Designing a nanobody against Heliobacterium pyridoxamine 5'-phosphate oxidase

Target sequence: MKEAIEFLNAHKTGCFATVENGKPRVRPWAFMLEDGGKFWFCTANNKDVYRQLKENPHMEFTSWEVFTIFRISGEVKFSQDIEMKKKILEENPGLKSLYGANDPVFEIFYLEHGNISFAGKTYEF

Starting nanobody, numbered sequentially like the target: QVQLQESGGGLVQPGGSLRLSCAASGTGFSLDYMGWYRQAPGKERELVASIIDPVGVEYAESVEGRFTISRDNVKNTLYLQMNSLKPEDTAMYYCRDLDTGSWGQGTQVTVSS

Computed backbone of the complex, before any changes:
């Protein structure tokens, strides 16, 4: 699993899938950071993604490089942890142009349990 | 479909600053996927700055550190703050909705040499 996390940190941009009324929805997205076994992402509460995850918390994220594919899936939980919002912004400087830690629309969420697929191996966490 | 209208261009001396605005209107649009492009006479239109939310922002190497893309989701307006302007920045500047492919009509920036 250490190698899968290292790959994810090197390839944070990918595609993020959600469910809306039993149908798949997907768009470009980014992984933010891993901390203490939690895999963090962000959104804004005025986006379709936020509404979709509130109605159905199942997600999948994939990123890749040439012949190497990473996937992570599970059920998300939202958090109001201001210190984690600050950490996410510090570790993802491009995001600071879009949001501040105290913006009321800025939402963070994480996977604490789920499945990772990487380099022919699967991990349950 | 989104309608885009740029403003804020003009004539400025080298080293000066301008702030471009792009007012977006229409239904069912967002500022999640937006870009600023420019086209100098005789050259191809090139990407200057982009937002892909929540991936981040990106800049052309020629403007990095001098230009800043931003937005106001309440006013539905995209901005480009242009500092330390050079004669090479002289161009027609366009905003674009990257999701729909729609273009604005452009605003001229001229940096006197």

All structures here are computed, and each outcome is a change in binding that is predicted rather than measured.

Problem: The starting nanobody is the template, the design to beat. What do the replacements F29S, V55I and G56Q do to it?

Solution: Predicted binding is about unchanged, so the template stays. In the binder's CDR2 loop, the larger I55 keeps valine's contacts with target T13 and W29 and adds P28 and A30. Neither S29 nor Q56 finds a steady partner, and contacts with target S97 and L98 are reshuffled without net benefit.

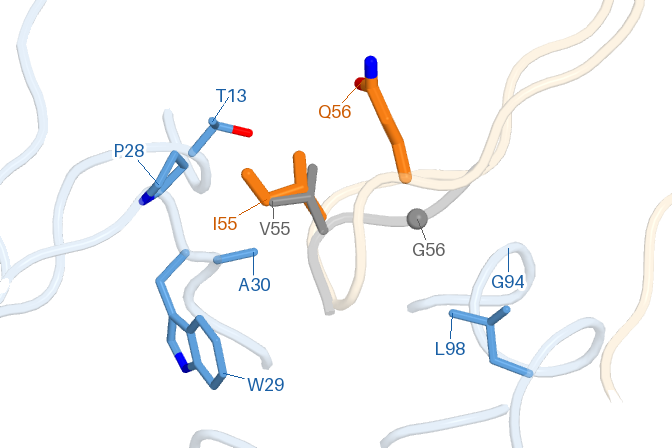
V55I and G56Q, old side chains gray and new ones orange, with target T13, P28, W29 and L98 in blue. These views use one predicted model apiece and draw its polar contacts as dashes; a bond that most other predictions lack is treated as absent in the text.

Problem: How does a mutant with G28D and P54F fare?

Solution: It is predicted to bind worse. Binder position 28, in CDR1, stays clear of the target. F54 extends beyond proline's partners, target W29 and C42, to T43, A44, K47 and Y99, but binder D53 loses target L98. The bulky ring may displace its neighbors.

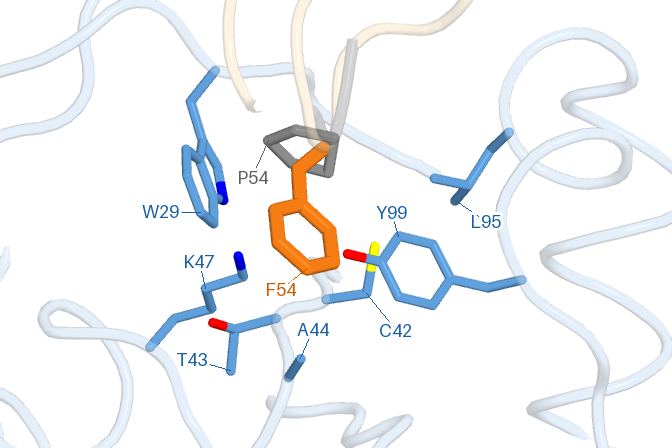
P54F with target W29, C42, K47 and Y99.

Problem: What follows from S30A, D32E and G56Q?

Solution: This is a predicted gain, and the mutant becomes the template. In CDR1, A30 now touches target N46, while E32 rests against target K47 without aspartate's salt bridge. Q56 has no steady contact, but framework R71 gains a backbone hydrogen bond with target S97 and touches L98. The binder may sit better overall; no single replacement can be credited.

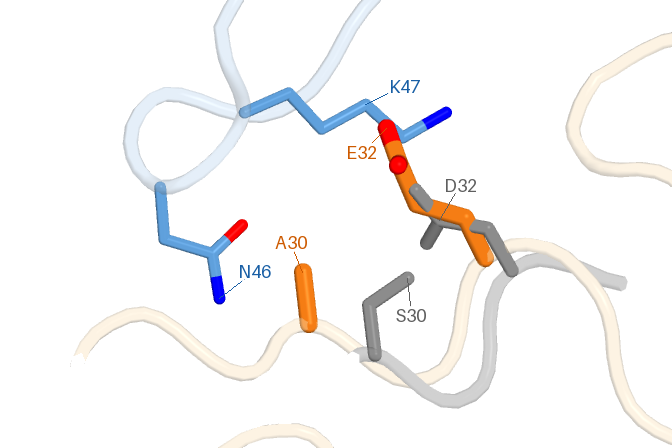
D32E and S30A with target N46 and K47.

Problem: Do A30L, V55M and V57Q change the outlook?

Solution: The mutant is predicted to bind about as well, and the template stands. Binder L30 adds target K47 to N46, and M55 keeps valine's partners, target T13, P28 and W29. Q57 trades a greasy contact with target L98 for a hydrogen bond to the G94 backbone. A flexible hydrophobic side chain seems tolerable at 55.

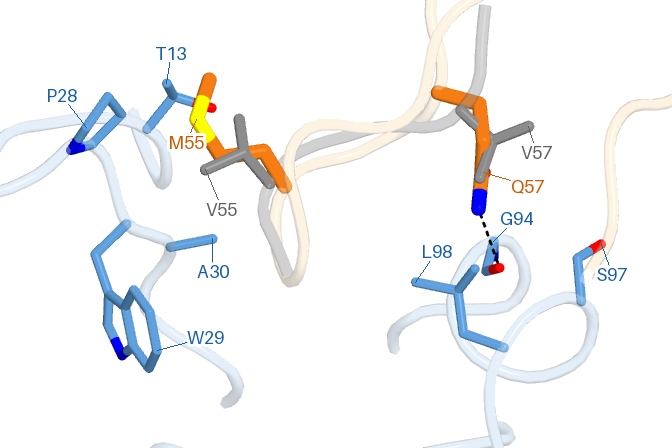
V55M and V57Q with target T13, P28, W29, G94 and L98.

Problem: What happens with A30H, P54G and V55T?

Solution: The result is a large predicted loss. Binder H30 leaves target N46, G54 only grazes W29, and polar T55 gives up T13 and P28. Binder D53 also stops nestling against target L98 and Y99. Glycine removes proline's ring and its backbone restraint, which plausibly loosens CDR2.

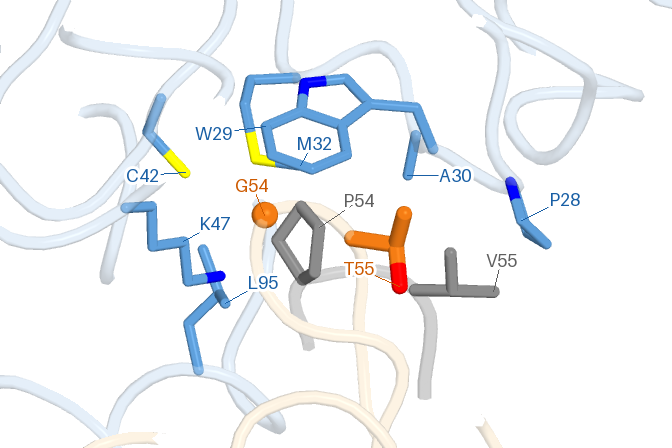
V55T and P54G with target P28, W29, A30 and C42.

Problem: How do Y33S, I51L and V55F affect the template?

Solution: They make a far poorer predicted binder. The mutant cannot be placed reliably on the target, so its contacts are unknown. In the template, Y33 skims target R27 and P28, I51 meets L98, and V55 lies against T13, P28 and W29. Reshaping any of these could upset the fit.

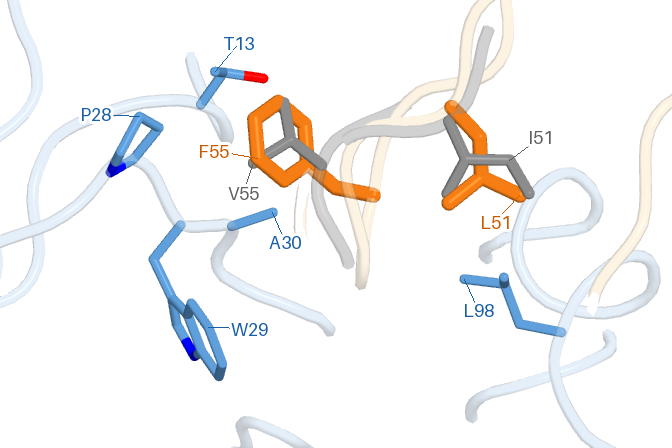
V55F and I51L with target T13, P28, W29 and L98.

Problem: What does pairing A30S with P54F do?

Solution: This mutant is predicted to bind worse. Binder S30 loses target N46. F54 spreads from target W29 to residues including C42, L95 and F106, yet binder R71 loses its backbone bond with S97 and its contact with L98. Filling this hydrophobic space apparently costs contacts elsewhere.

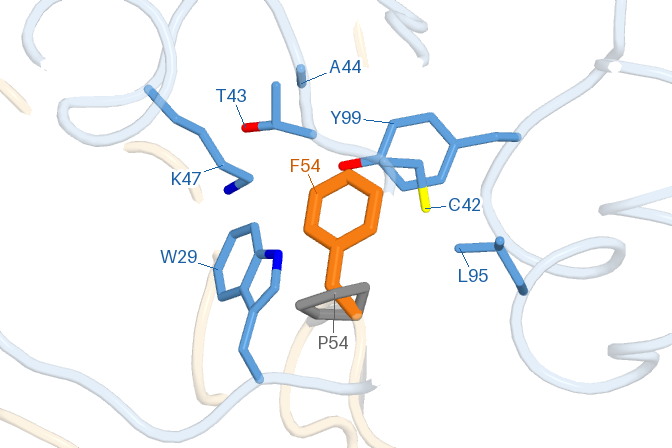
P54F with target W29, C42, L95 and Y99.

Problem: Where do I52G, D53Q and V55A lead?

Solution: They bring a large predicted loss, and no dependable bound structure emerges. The template's D53 forms a salt bridge with target K47 and a hydrogen bond to Y99. Glutamine lacks the charge, while glycine and alanine strip hydrophobic bulk from either side, so several causes are possible.

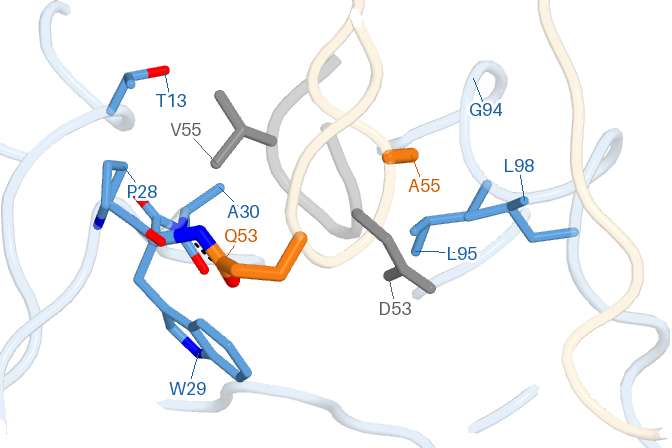
D53Q and V55A with target T13, W29, L95 and L98.

Problem: What is the effect of A30S, E32D and I52L?

Solution: The mutant is a poorer predicted binder. D32 restores the salt bridge with target K47, but S30 and L52 have no steady partners. Framework R71 and N73 lose hydrogen bonds to the backbone of target S97 and L98, which may matter more than the recovered charge pair.

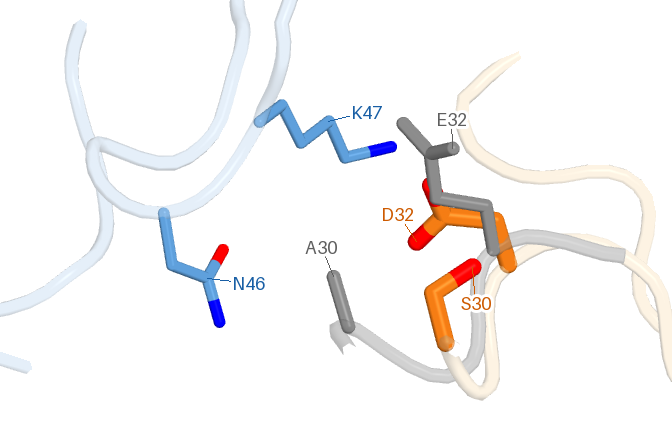
E32D and A30S with target N46 and K47.

Problem: How does the combination Y33M, I51Q and P54W perform?

Solution: It is predicted to bind much worse. Binder M33 has no steady contact, and Q51 sets a polar amide against hydrophobic target L98. W54 reaches much the same surface as phenylalanine did, and binder D53 again loses L98. A wider footprint need not mean a better fit.

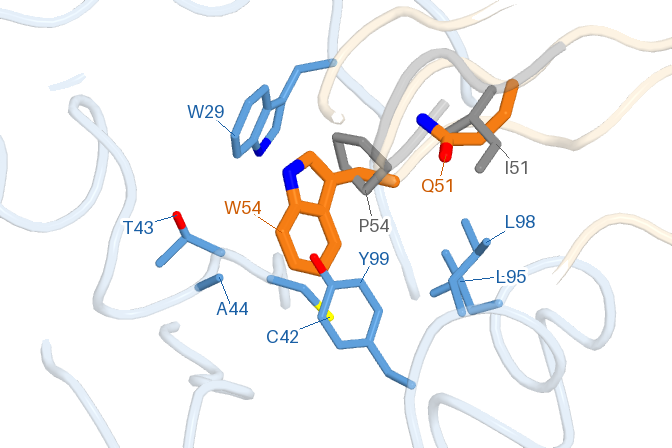
P54W and I51Q with target W29, C42, L98 and Y99.

Problem: What comes of I52L together with V55A?

Solution: A large predicted loss follows. Binder L52 settles against target P28, but A55 retains only W29, and binder R71 loses its hydrogen bond to Y99. Alanine is probably too short to span target T13, P28 and W29, although I52L may share the blame.

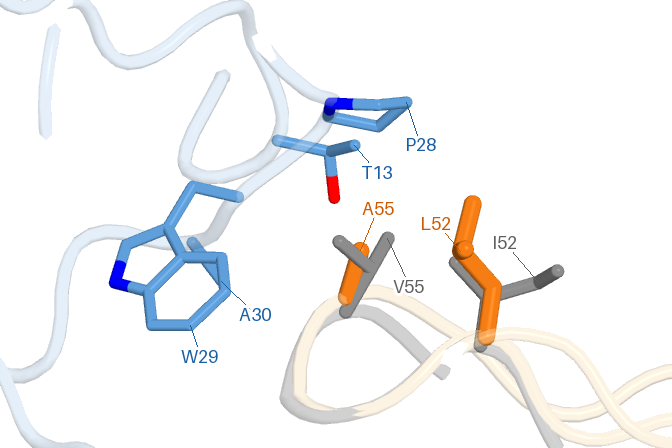
V55A and I52L with target T13, P28 and W29.

Problem: What do F29S, V55I and V57P do?

Solution: The mutant is predicted to bind better and becomes the template. S29 stays off the target, I55 keeps valine's partners, and P57 shifts from target L98 to G94. Binder I52 and Q56 now rest against target P28 and G94, respectively. F29S and V55I appeared earlier in a neutral mutant, so proline may be helping by shaping CDR2, though the backgrounds differ.

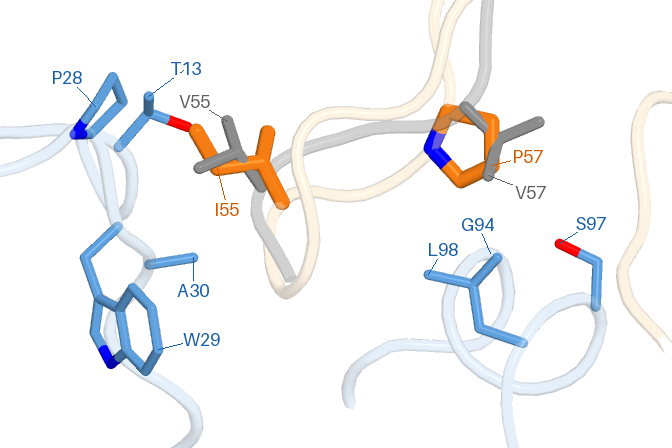
V55I and V57P with target T13, P28, W29, G94 and L98.

Problem: How does the template respond to Y33S and P54A?

Solution: It becomes a much poorer predicted binder. S33 loses tyrosine's faint contact with target R27, and A54 keeps W29 but not C42. Binder D53 moves toward target W29 and no longer lies against L98 and Y99. As with glycine, removing proline may let the loop slip.

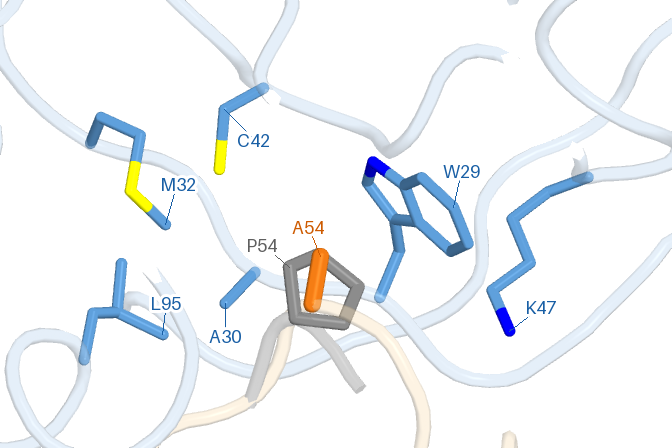
P54A with target W29, A30, M32 and C42.

Problem: What results from I55L and Q56N?

Solution: The predicted loss is large, and the binder shifts on the target. L55 leaves target T13, P28 and W29 for K12, A30, N92 and L95. The shorter N56 loses glutamine's contact with target N92 and its hydrogen bond to the G94 backbone, while binder D53 parts from Y99. Branching and reach seem to matter even between similar residues.

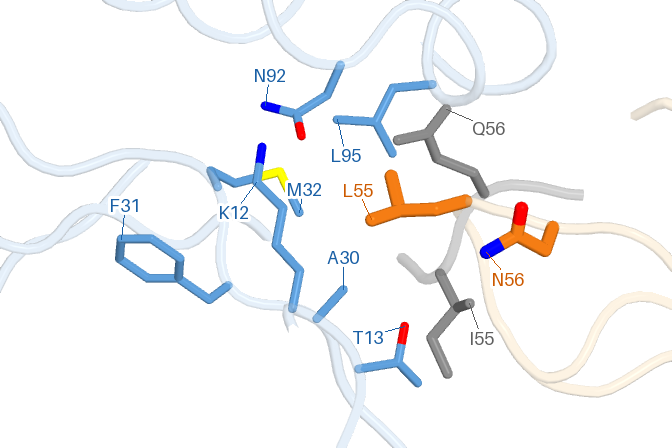
I55L and Q56N with target K12, T13, A30, N92 and L95.

Problem: What about Y33K, I52L and D53Y?

Solution: This mutant is predicted to bind far worse, with no trustworthy placement on the target. Tyrosine puts a large neutral ring where the small, acidic D53 bonded to target Y99. That could disrupt the interface, but so could changing the binder residues beside target R27 and P28.

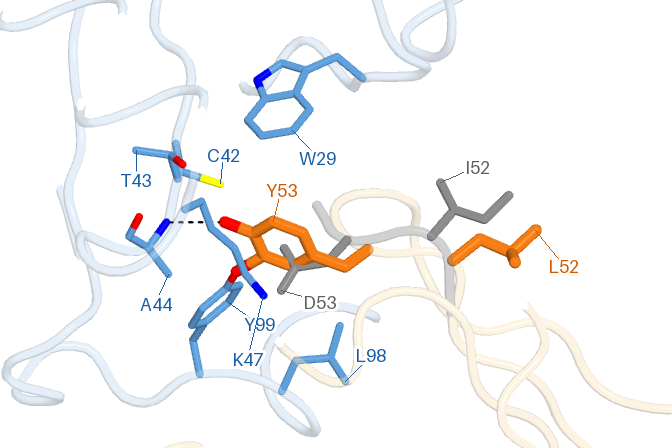
D53Y and I52L with target W29, K47, L98 and Y99.

Problem: How do I51V and E58K turn out?

Solution: They yield a better predicted binder, which takes over as the template. The smaller V51 still meets target L98, which gains binder P57 as a partner and loses D53. Position 58 reverses its charge but has no steady contact either way. These small differences do not clearly explain the gain.

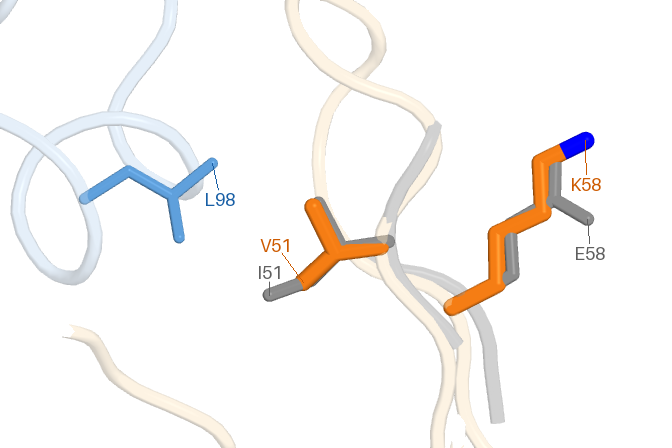
I51V and E58K with target L98.

Problem: What do P54F, Q56S and P57L produce?

Solution: They produce a large predicted loss. F54 again touches a broad target surface, while binder I52 loses P28. S56 gives up glutamine's contacts with target N92, G94 and L95, including the hydrogen bond, and L57 keeps L98 but not G94. Serine is probably too short, and losing both prolines may relax the loop.

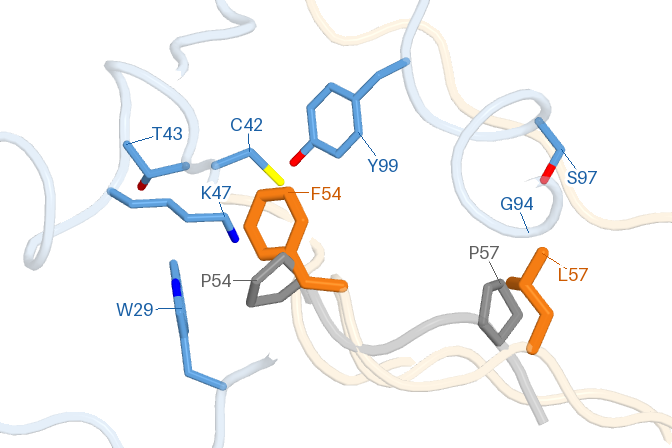
P54F and P57L with target W29, C42, G94 and Y99.

Problem: How does a mutant carrying A30T, P54V and I55F compare?

Solution: It is predicted to bind much worse. T30 makes a backbone hydrogen bond to target K47, V54 touches W29 and C42, and F55 keeps isoleucine's partners. However, binder I52 loses target P28, and Q56 loses its bond to G94. The changes at 54 and 55 may push these neighbors out of position.

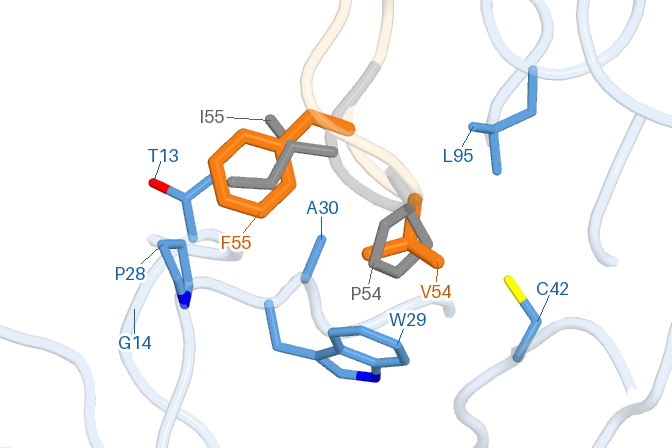
I55F and P54V with target T13, P28, W29 and C42.

Problem: What is the outcome of Y33W, V51W and I52D?

Solution: The mutant is a far poorer predicted binder. W33 finds no steady partner, and W51 meets only target L98, as the much smaller valine did. D52 puts a charge beside nonpolar target P28 and scarcely reaches it. Excess bulk and mismatched polarity are both plausible causes.

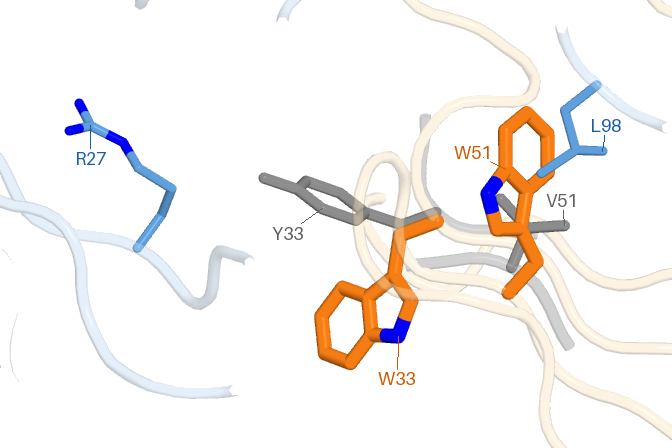
V51W and Y33W with target R27 and L98.

The best design is the last template, carrying F29S, S30A, D32E, I51V, V55I, G56Q, V57P and E58K. It is predicted to bind far better than the starting nanobody, and its modelled interface is a confident one.

Final sequence: QVQLQESGGGLVQPGGSLRLSCAASGTGSALEYMGWYRQAPGKERELVASVIDPIQPKYAESVEGRFTISRDNVKNTLYLQMNSLKPEDTAMYYCRDLDTGSWGQGTQVTVSS

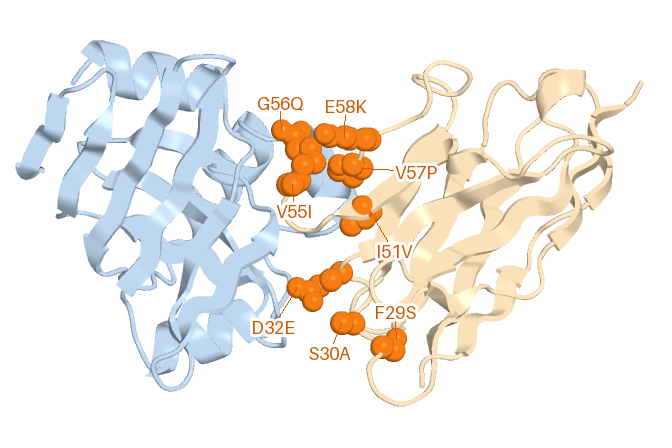
The final complex, with the target pale blue, the binder pale orange and side chains that differ from the start as orange spheres.

The predictions favor a compact, mostly hydrophobic CDR2, though replacements always came in groups and individual roles are inferred. They favor valine at binder position 51 against target L98, isoleucine at 52 against P28, aspartate at 53 bonding to Y99, and proline at 54 against W29. Position 55 suits a medium-sized hydrophobic residue spanning target T13, P28 and W29: isoleucine, valine or methionine. Binder Q56 supplies the reach to bond to the target G94 backbone, with P57 lying against G94 and L98.

Outside CDR2, the predictions favor keeping binder E32 against target K47, and framework I69, S70, R71 and N73 along target S97 to Y99, with N73 also bonding to D103. Binder Y33 is worth keeping despite its slight contact, since every mutant replacing it is a large predicted loss. They disfavor replacing I52, D53 or P54, shortening Q56, and putting alanine, threonine, leucine or phenylalanine at 55. Above all, they disfavor bulk that adds contacts at one position while pulling its neighbors off the target.